User: The target is the bacterial large ribosomal subunit protein uL24, and the binder is a nanobody.

Target sequence: MKKIRKGDRVVILSGNDKGRSGEVIKVNPGESKALVRGINMVKRHQRQTQKQEAGIISKEAPIHLSNLAIADPKDGKPTRVGFRMNADGGKVRFAKRSGELIDG

Starting nanobody: QVQLQESGGGLVQAGGSLRLSCAASGSTSSFFIMGWYRQAPGKEREFVAGILWSGYADYADSVKGRFTISRDNAKNTVYLQMNSLKPEDTAVYYCAVTEYYRDDPLGRDQSSMDYWGQGTQVTVSS

Structure prediction before any mutation:
Amino acid sequence: MKKIRKGDRVVILSGNDKGRSGEVIKVNPGESKALVRGINMVKRHQRQTQKQEAGIISKEAPIHLSNLAIADPKDGKPTRVGFRMNADGGKVRFAKRSGELIDG
Amino acid sequence: QVQLQESGGGLVQAGGSLRLSCAASGSTSSFFIMGWYRQAPGKEREFVAGILWSGYADYADSVKGRFTISRDNAKNTVYLQMNSLKPEDTAVYYCAVTEYYRDDPLGRDQSSMDYWGQGTQVTVSS
Repeated sequence: MKKIRKGDRVVILSGNDKGRSGEVIKVNPGESKALVRGINMVKRHQRQTQKQEAGIISKEAPIHLSNLAIADPKDGKPTRVGFRMNADGGKVRFAKRSGELIDG
Repeated sequence: QVQLQESGGGLVQAGGSLRLSCAASGSTSSFFIMGWYRQAPGKEREFVAGILWSGYADYADSVKGRFTISRDNAKNTVYLQMNSLKPEDTAVYYCAVTEYYRDDPLGRDQSSMDYWGQGTQVTVSS
């Protein structure tokens, strides 16, 4: 089961963005990395294309999942993720710290 | 640069209602905590209400049951519905936001907030 998914609110645990939070916009499970909106911003040289001018743009760079934690919906603190079965038989995530549902 | 603009203040009779709004611009994502504070003449600025991105909220004891905080994450906007207003609610009301997790999870300590609005006057006449 994936603990961190697209759309999750996460807190950054280390590095230049430590303490910031943001929404996960993409997860790469094979590399154990994610993109988080507005976090780990880097500048890229953009080559000129038919639709874009050449220049320097700012975009998110991947962050290793070990440097992210789900923000607990109850108070925003970093939490570990648990799984439980809901009434419909589907698995849902919950914040182990507070017991609050993440998926819902 | 993040900028906050409060609106909705004004003059109202005791027992009346007002709804404050505060729109944030200049951010690429929704804020972690958004909140409302107020400062009456001759007093220090004090916490009124705070709300997480998840919708969990907390209130100063003096406003519980009368005020409701809410937010629209897509618009980066926070609201304060103020009902049953009293003369002691007269103050300049400020919105404030942060992108950071802090040990003050609902922003009760104003030092936890990074960006502040200019304030809007609320006056409650008896």

Where does the nanobody sit?

Model: It covers strand residues of the target, including R9, V11 and G19 to S21, along with the loop around R37 and the loop from D72 to P78. All structures and outcomes here are computed predictions, with no experimental measurement behind them. Residues are numbered sequentially along each chain, not by an antibody scheme.

User: In CDR2, binder Y56 lies against target P73, K74 and E100, and hydrogen-bonds to that glutamate. What does Y56F do?

Model: The mutant comes out about level in the prediction, so the starting design stays. Phenylalanine touches the same residues without the hydrogen bond, which suggests that the hydroxyl adds little.

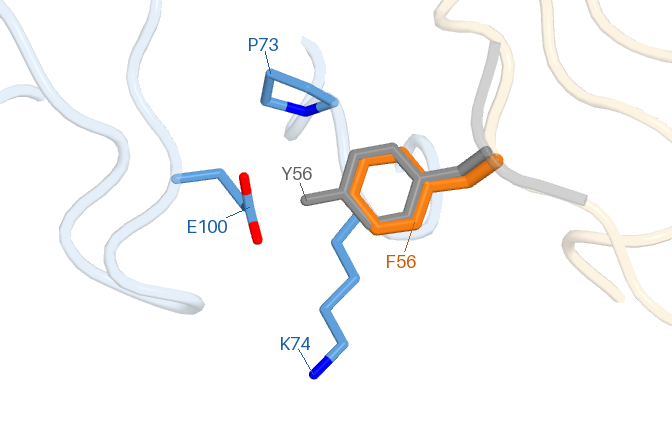
Y56F is shown with the old side chain in gray, the new one in orange, and target P73, K74 and E100 in blue. Only one of the repeated predictions is pictured each time, with dashes for its possible hydrogen bonds; a bond that most other predictions lack is treated as absent in the text.

User: Binder S54 rests on target P73 and hydrogen-bonds to its backbone. How about S54N?

Model: It comes out behind, and serine stays. The mutant has no reliably predicted placement on the target. Possibly the longer asparagine cannot fit where a small hydroxyl reaches the backbone.

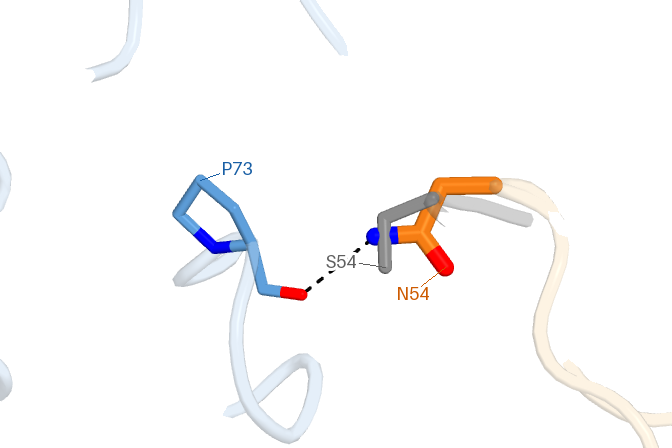
S54N is shown beside target P73.

User: In CDR1, binder F32 contacts target S21 and G76. What happens with F32L?

Model: This mutant comes out ahead and becomes the best design so far. Leucine only grazes target R9, S21 and G76. Elsewhere, binder L52 gains contact with target K74, while binder S29 loses contact with target R37. A smaller side chain may let the neighbouring loops settle differently, though the contacts give no clear explanation.

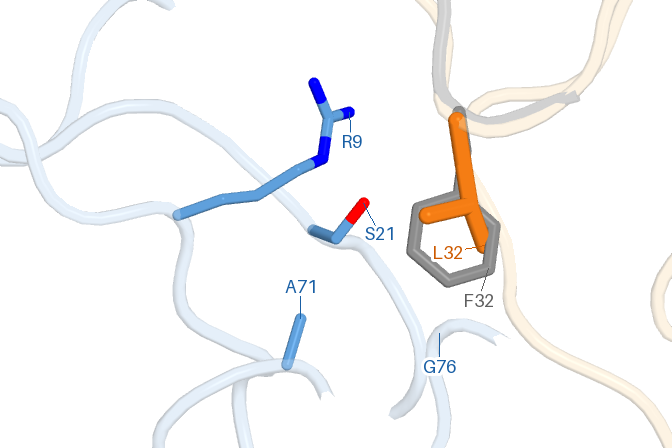
F32L is shown with target R9, S21, A71 and G76.

User: In CDR3, binder Y101 nestles against target V11, G19, K77 and P78, with a backbone-to-backbone hydrogen bond to G19. What about Y101K?

Model: It falls far behind the F32L design. Lysine keeps the backbone bond and touches target G76 and K77, but no longer V11 or P78. Binder L52 also loses target K74, and a salt bridge from binder D103 to target K77 disappears. A thin, charged chain probably cannot cover the nonpolar surface that the ring covers.

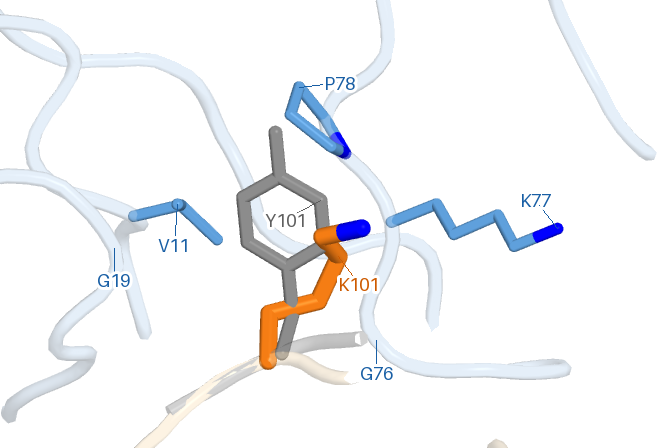
Y101K is shown with target V11, G19, G76, K77 and P78.

User: And Y101D, putting an acid in place of that ring near target K77?

Model: That also comes out far behind, with no dependable binding arrangement predicted. Aspartate is short and costly to remove from water, so it likely suits target V11 and P78 poorly, despite the nearby positive charge.

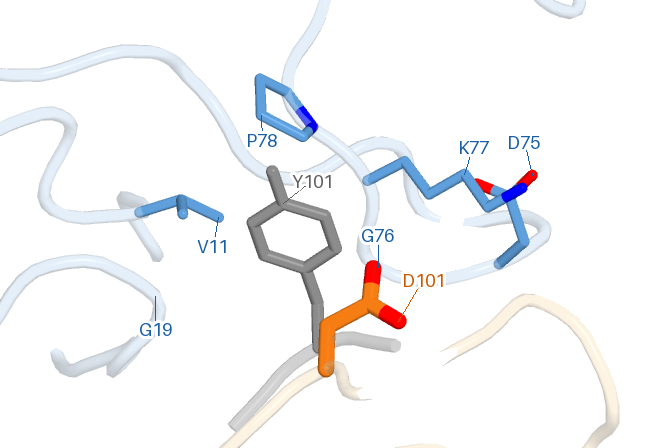
Y101D is laid onto the earlier design's pose, with target V11, G19, D75, G76, K77 and P78.

User: What does Y101R do on the same patch?

Model: Arginine lands far behind too, so Y101 stays. Its placement is uncertain. Together, these mutants suggest that the patch prefers an aromatic ring to a charge of either sign, although they do not test other uncharged residues.

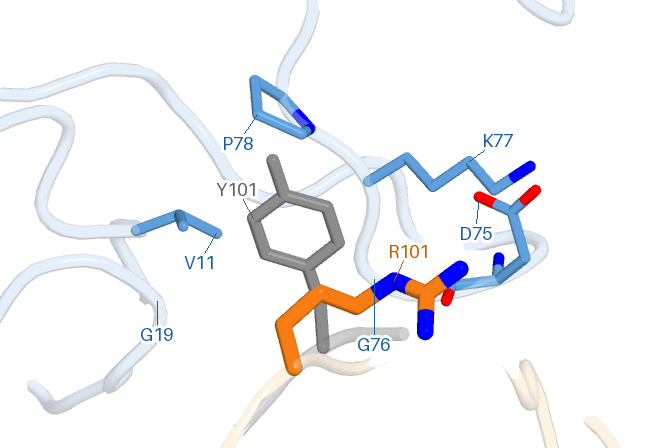
Y101R is shown with target V11, G19, D75, G76, K77 and P78.

User: Next door, binder Y100 lies on target G19 and R20. How does Y100L fare?

Model: The prediction puts it far behind, and tyrosine is kept. Leucine still meets target R20 but loses G19, and binder L52 loses target K74. Glycine leaves the backbone exposed, and a broad, flat ring may cover it and the adjoining arginine better than a branched chain does.

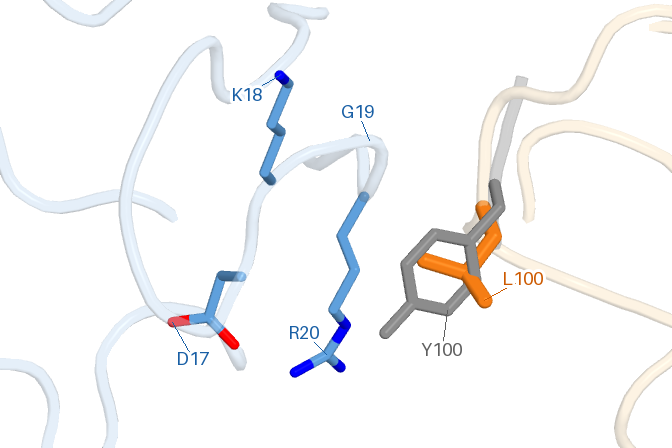
Y100L is shown with target D17, K18, G19 and R20.

User: Binder L52 touches target K74 and D75. What comes of L52H?

Model: It comes out far behind and is dropped. No trustworthy pose emerges, so the cause is uncertain. Histidine could in principle pair with an aspartate, but its rigid, polar ring may fit this loop less well than leucine.

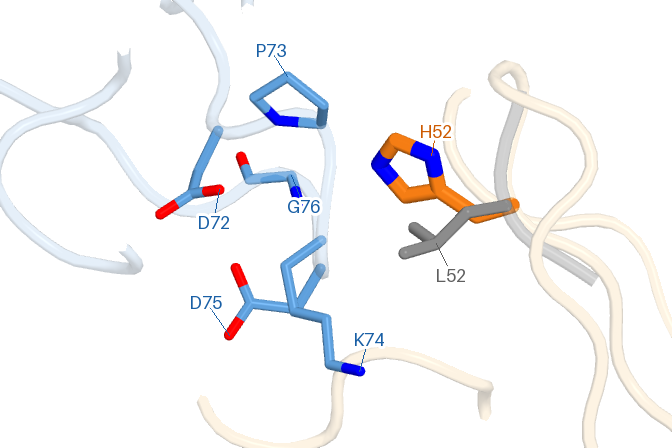
L52H is shown with the target loop from D72 to G76.

User: Binder P105, in CDR3, also leans on target D75. What about P105H?

Model: The result is roughly a tie, and proline stays. Histidine makes no consistent contact with the target, so the proline's contact appears to contribute little.

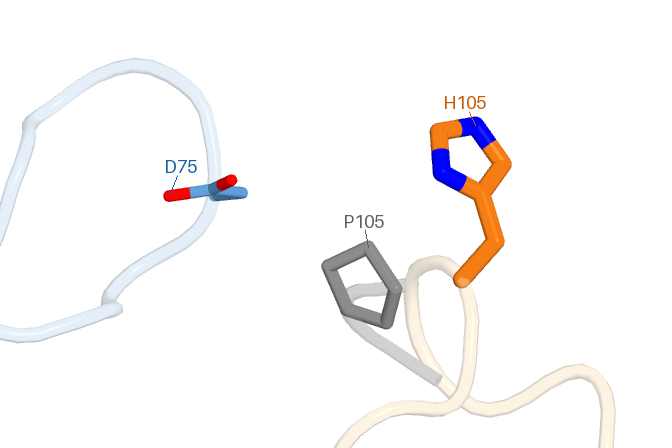
P105H is shown beside target D75.

User: Binder Y56 still touches target P73, K74 and E100, with its hydrogen bond to the glutamate. What does Y56R do?

Model: It comes out ahead, so the best design so far now carries F32L and Y56R. Arginine touches only target K74. Binder L52 loses that same lysine, and the salt bridge between binder D103 and target K77 goes. These losses do not explain the gain. Longer-range attraction to target E100 is conceivable, but no salt bridge to it is predicted.

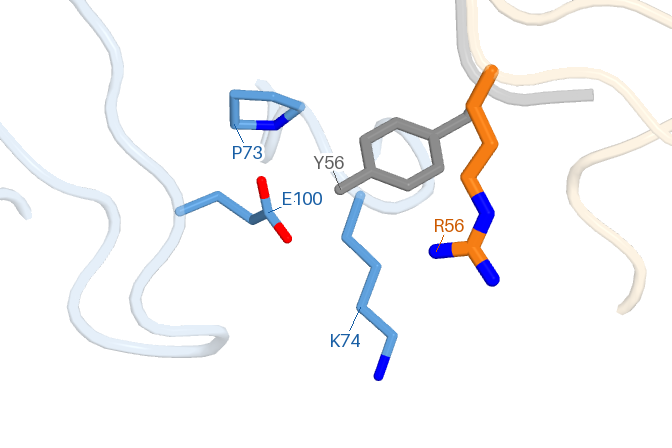
Y56R is shown with target P73, K74 and E100.

User: Binder W53 spans target R9, A71, D72 and P73. How does W53P turn out?

Model: The mutant trails far behind, and tryptophan is retained. The prediction cannot place this nanobody with confidence. Proline removes a large ring that bridges strand and loop, and it also constrains the backbone of CDR2; either effect could be responsible.

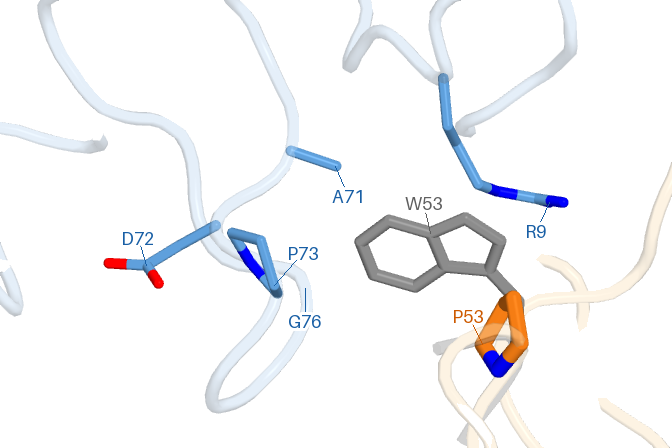
W53P is laid onto the earlier design's pose, with target R9, A71, D72, P73 and G76.

User: With R56 in the binder, L52 touches only target D75. What does L52H do in this setting?

Model: Again it comes out far behind, without a reliable pose, and leucine stays. Seeing this with either tyrosine or arginine at binder position 56 suggests that the difficulty lies in histidine's own shape or polarity.

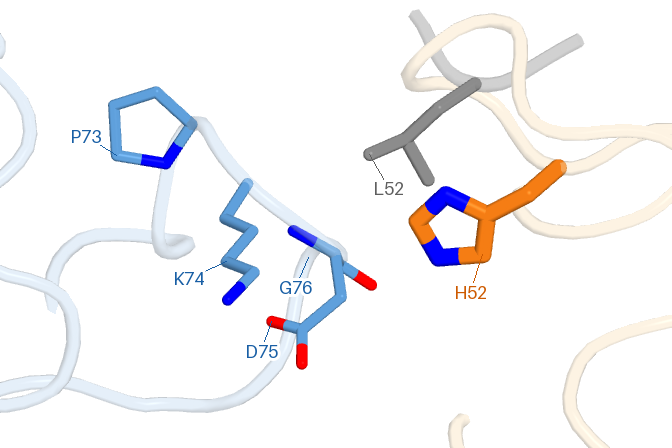
L52H is shown with target P73, K74, D75 and G76.

User: In CDR3, binder E99 forms a salt bridge with target R20, and its backbone hydrogen-bonds to target S21. What about E99W?

Model: Tryptophan comes out ahead, joining F32L and Y56R in the best design so far. The backbone bonds to target S21 persist, and the ring lies against R20 in place of the salt bridge. Binder S29 also gains a hydrogen bond to the backbone of target R37. Arginine offers a flat face as well as a charge, and covering it may be worth more here than an ion pair that competes with water.

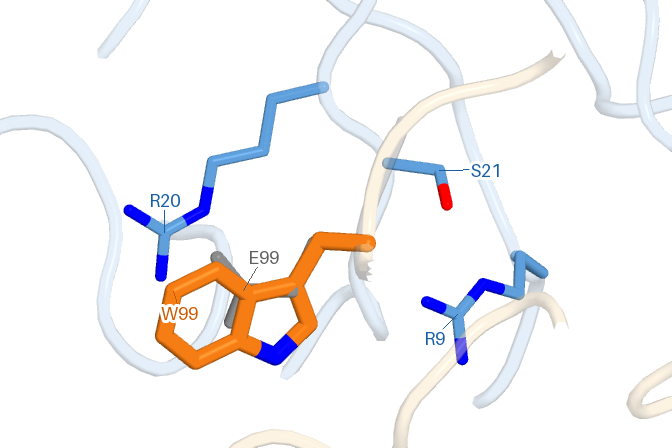
E99W is shown with target R9, R20 and S21.

User: Binder R102 only brushes target K77. What happens with R102Y?

Model: It comes out far behind, so arginine stays. Tyrosine makes similarly faint contact with target K77, and binder T28 loses its contact with target R37. That hardly explains so large a drop. The arginine might instead support the shape of CDR3.

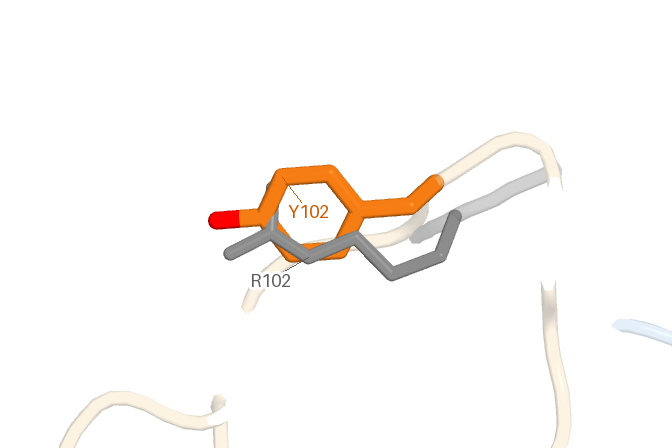
R102Y is shown with no target residue close enough to be drawn.

User: Binder S29 now hydrogen-bonds to the backbone of target R37. How does S29G compare?

Model: The prediction is essentially unchanged, and serine is kept. Glycine just skims target R37, while binder T28 gains contact with target G38. Either the hydrogen bond matters little or the new contact offsets its loss.

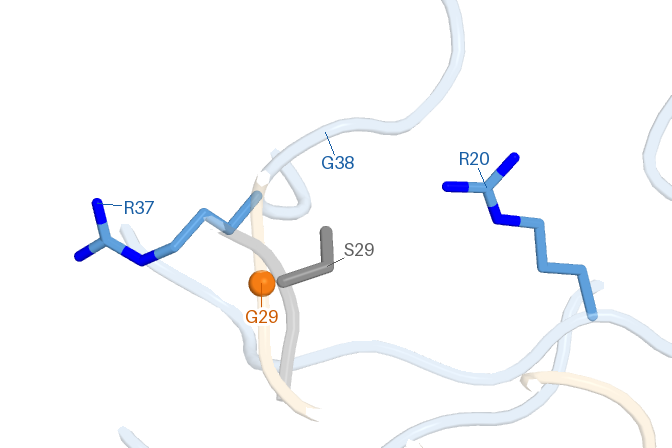
S29G is shown with target R20, R37 and G38.

User: Binder R56 rests against target K74. What does R56F do?

Model: It comes out about even, leaving arginine in place. Phenylalanine reaches target P73 and E100 as well as K74, yet the wider contact brings no advantage. Since phenylalanine ties with tyrosine in one design and arginine in another, the preference here may depend on the surrounding mutations, and a positive charge seems unnecessary.

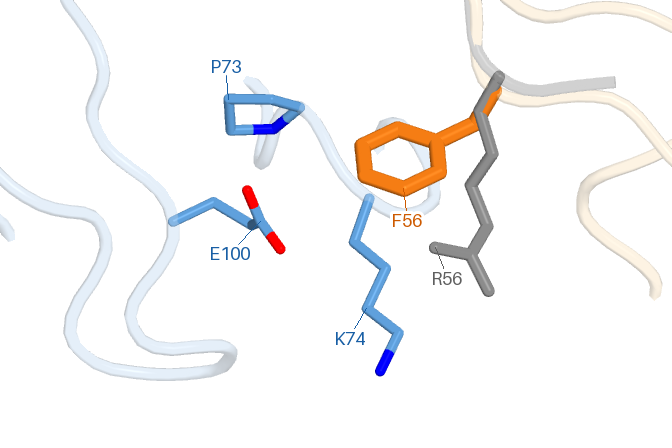
R56F is shown with target P73, K74 and E100.

User: Binder L32 now sits against target R9 and G76. What about L32I?

Model: Isoleucine comes out behind, so leucine stays. It keeps target G76 but trades R9 for S21, while binder W53 and Y101 both gain contact with G76. With leucine ahead of both phenylalanine and isoleucine, shape seems to matter: a bulky ring or a branch next to the backbone may fit less comfortably.

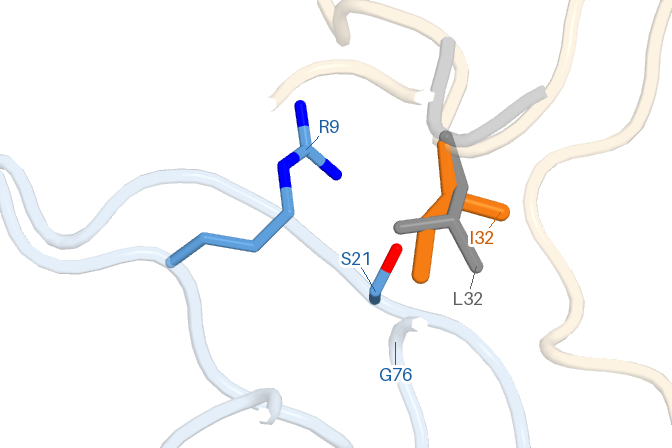
L32I is shown with target R9, S21 and G76.

User: Which design is best overall?

Model: The one carrying F32L, Y56R and E99W. It comes out far ahead of the starting nanobody, and its interface is predicted with confidence.

Final nanobody: QVQLQESGGGLVQAGGSLRLSCAASGSTSSFLIMGWYRQAPGKEREFVAGILWSGRADYADSVKGRFTISRDNAKNTVYLQMNSLKPEDTAVYYCAVTWYYRDDPLGRDQSSMDYWGQGTQVTVSS

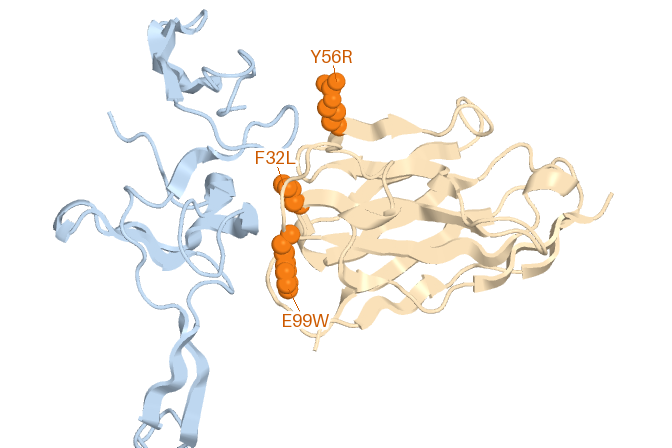
The whole final complex is shown with the target in pale blue, the binder in pale orange, and the side chains that differ from the start as orange spheres.

User: What does this target want from a binder?

Model: The predictions favor a run of aromatic residues in CDR3: W99 on target R20, Y100 on target G19 and R20, and Y101 across target V11, G19, K77 and P78. Backbone hydrogen bonds to target G19 and S21 align that stretch. In CDR2, they favor L52 against target D75, the large W53 between target R9 and A71 to P73, and the small S54 at the backbone of target P73.

Elsewhere in the binder, leucine is preferred at 32, and arginine is worth keeping at 102 despite its faint contact. Position 56 accepts arginine or phenylalanine, while glycine at 29 and histidine at 105 make little difference.

The predictions argue against a charge at binder position 101, leucine at 100, histidine at 52, proline at 53 and tyrosine at 102, and less strongly against asparagine at 54 and isoleucine or phenylalanine at 32.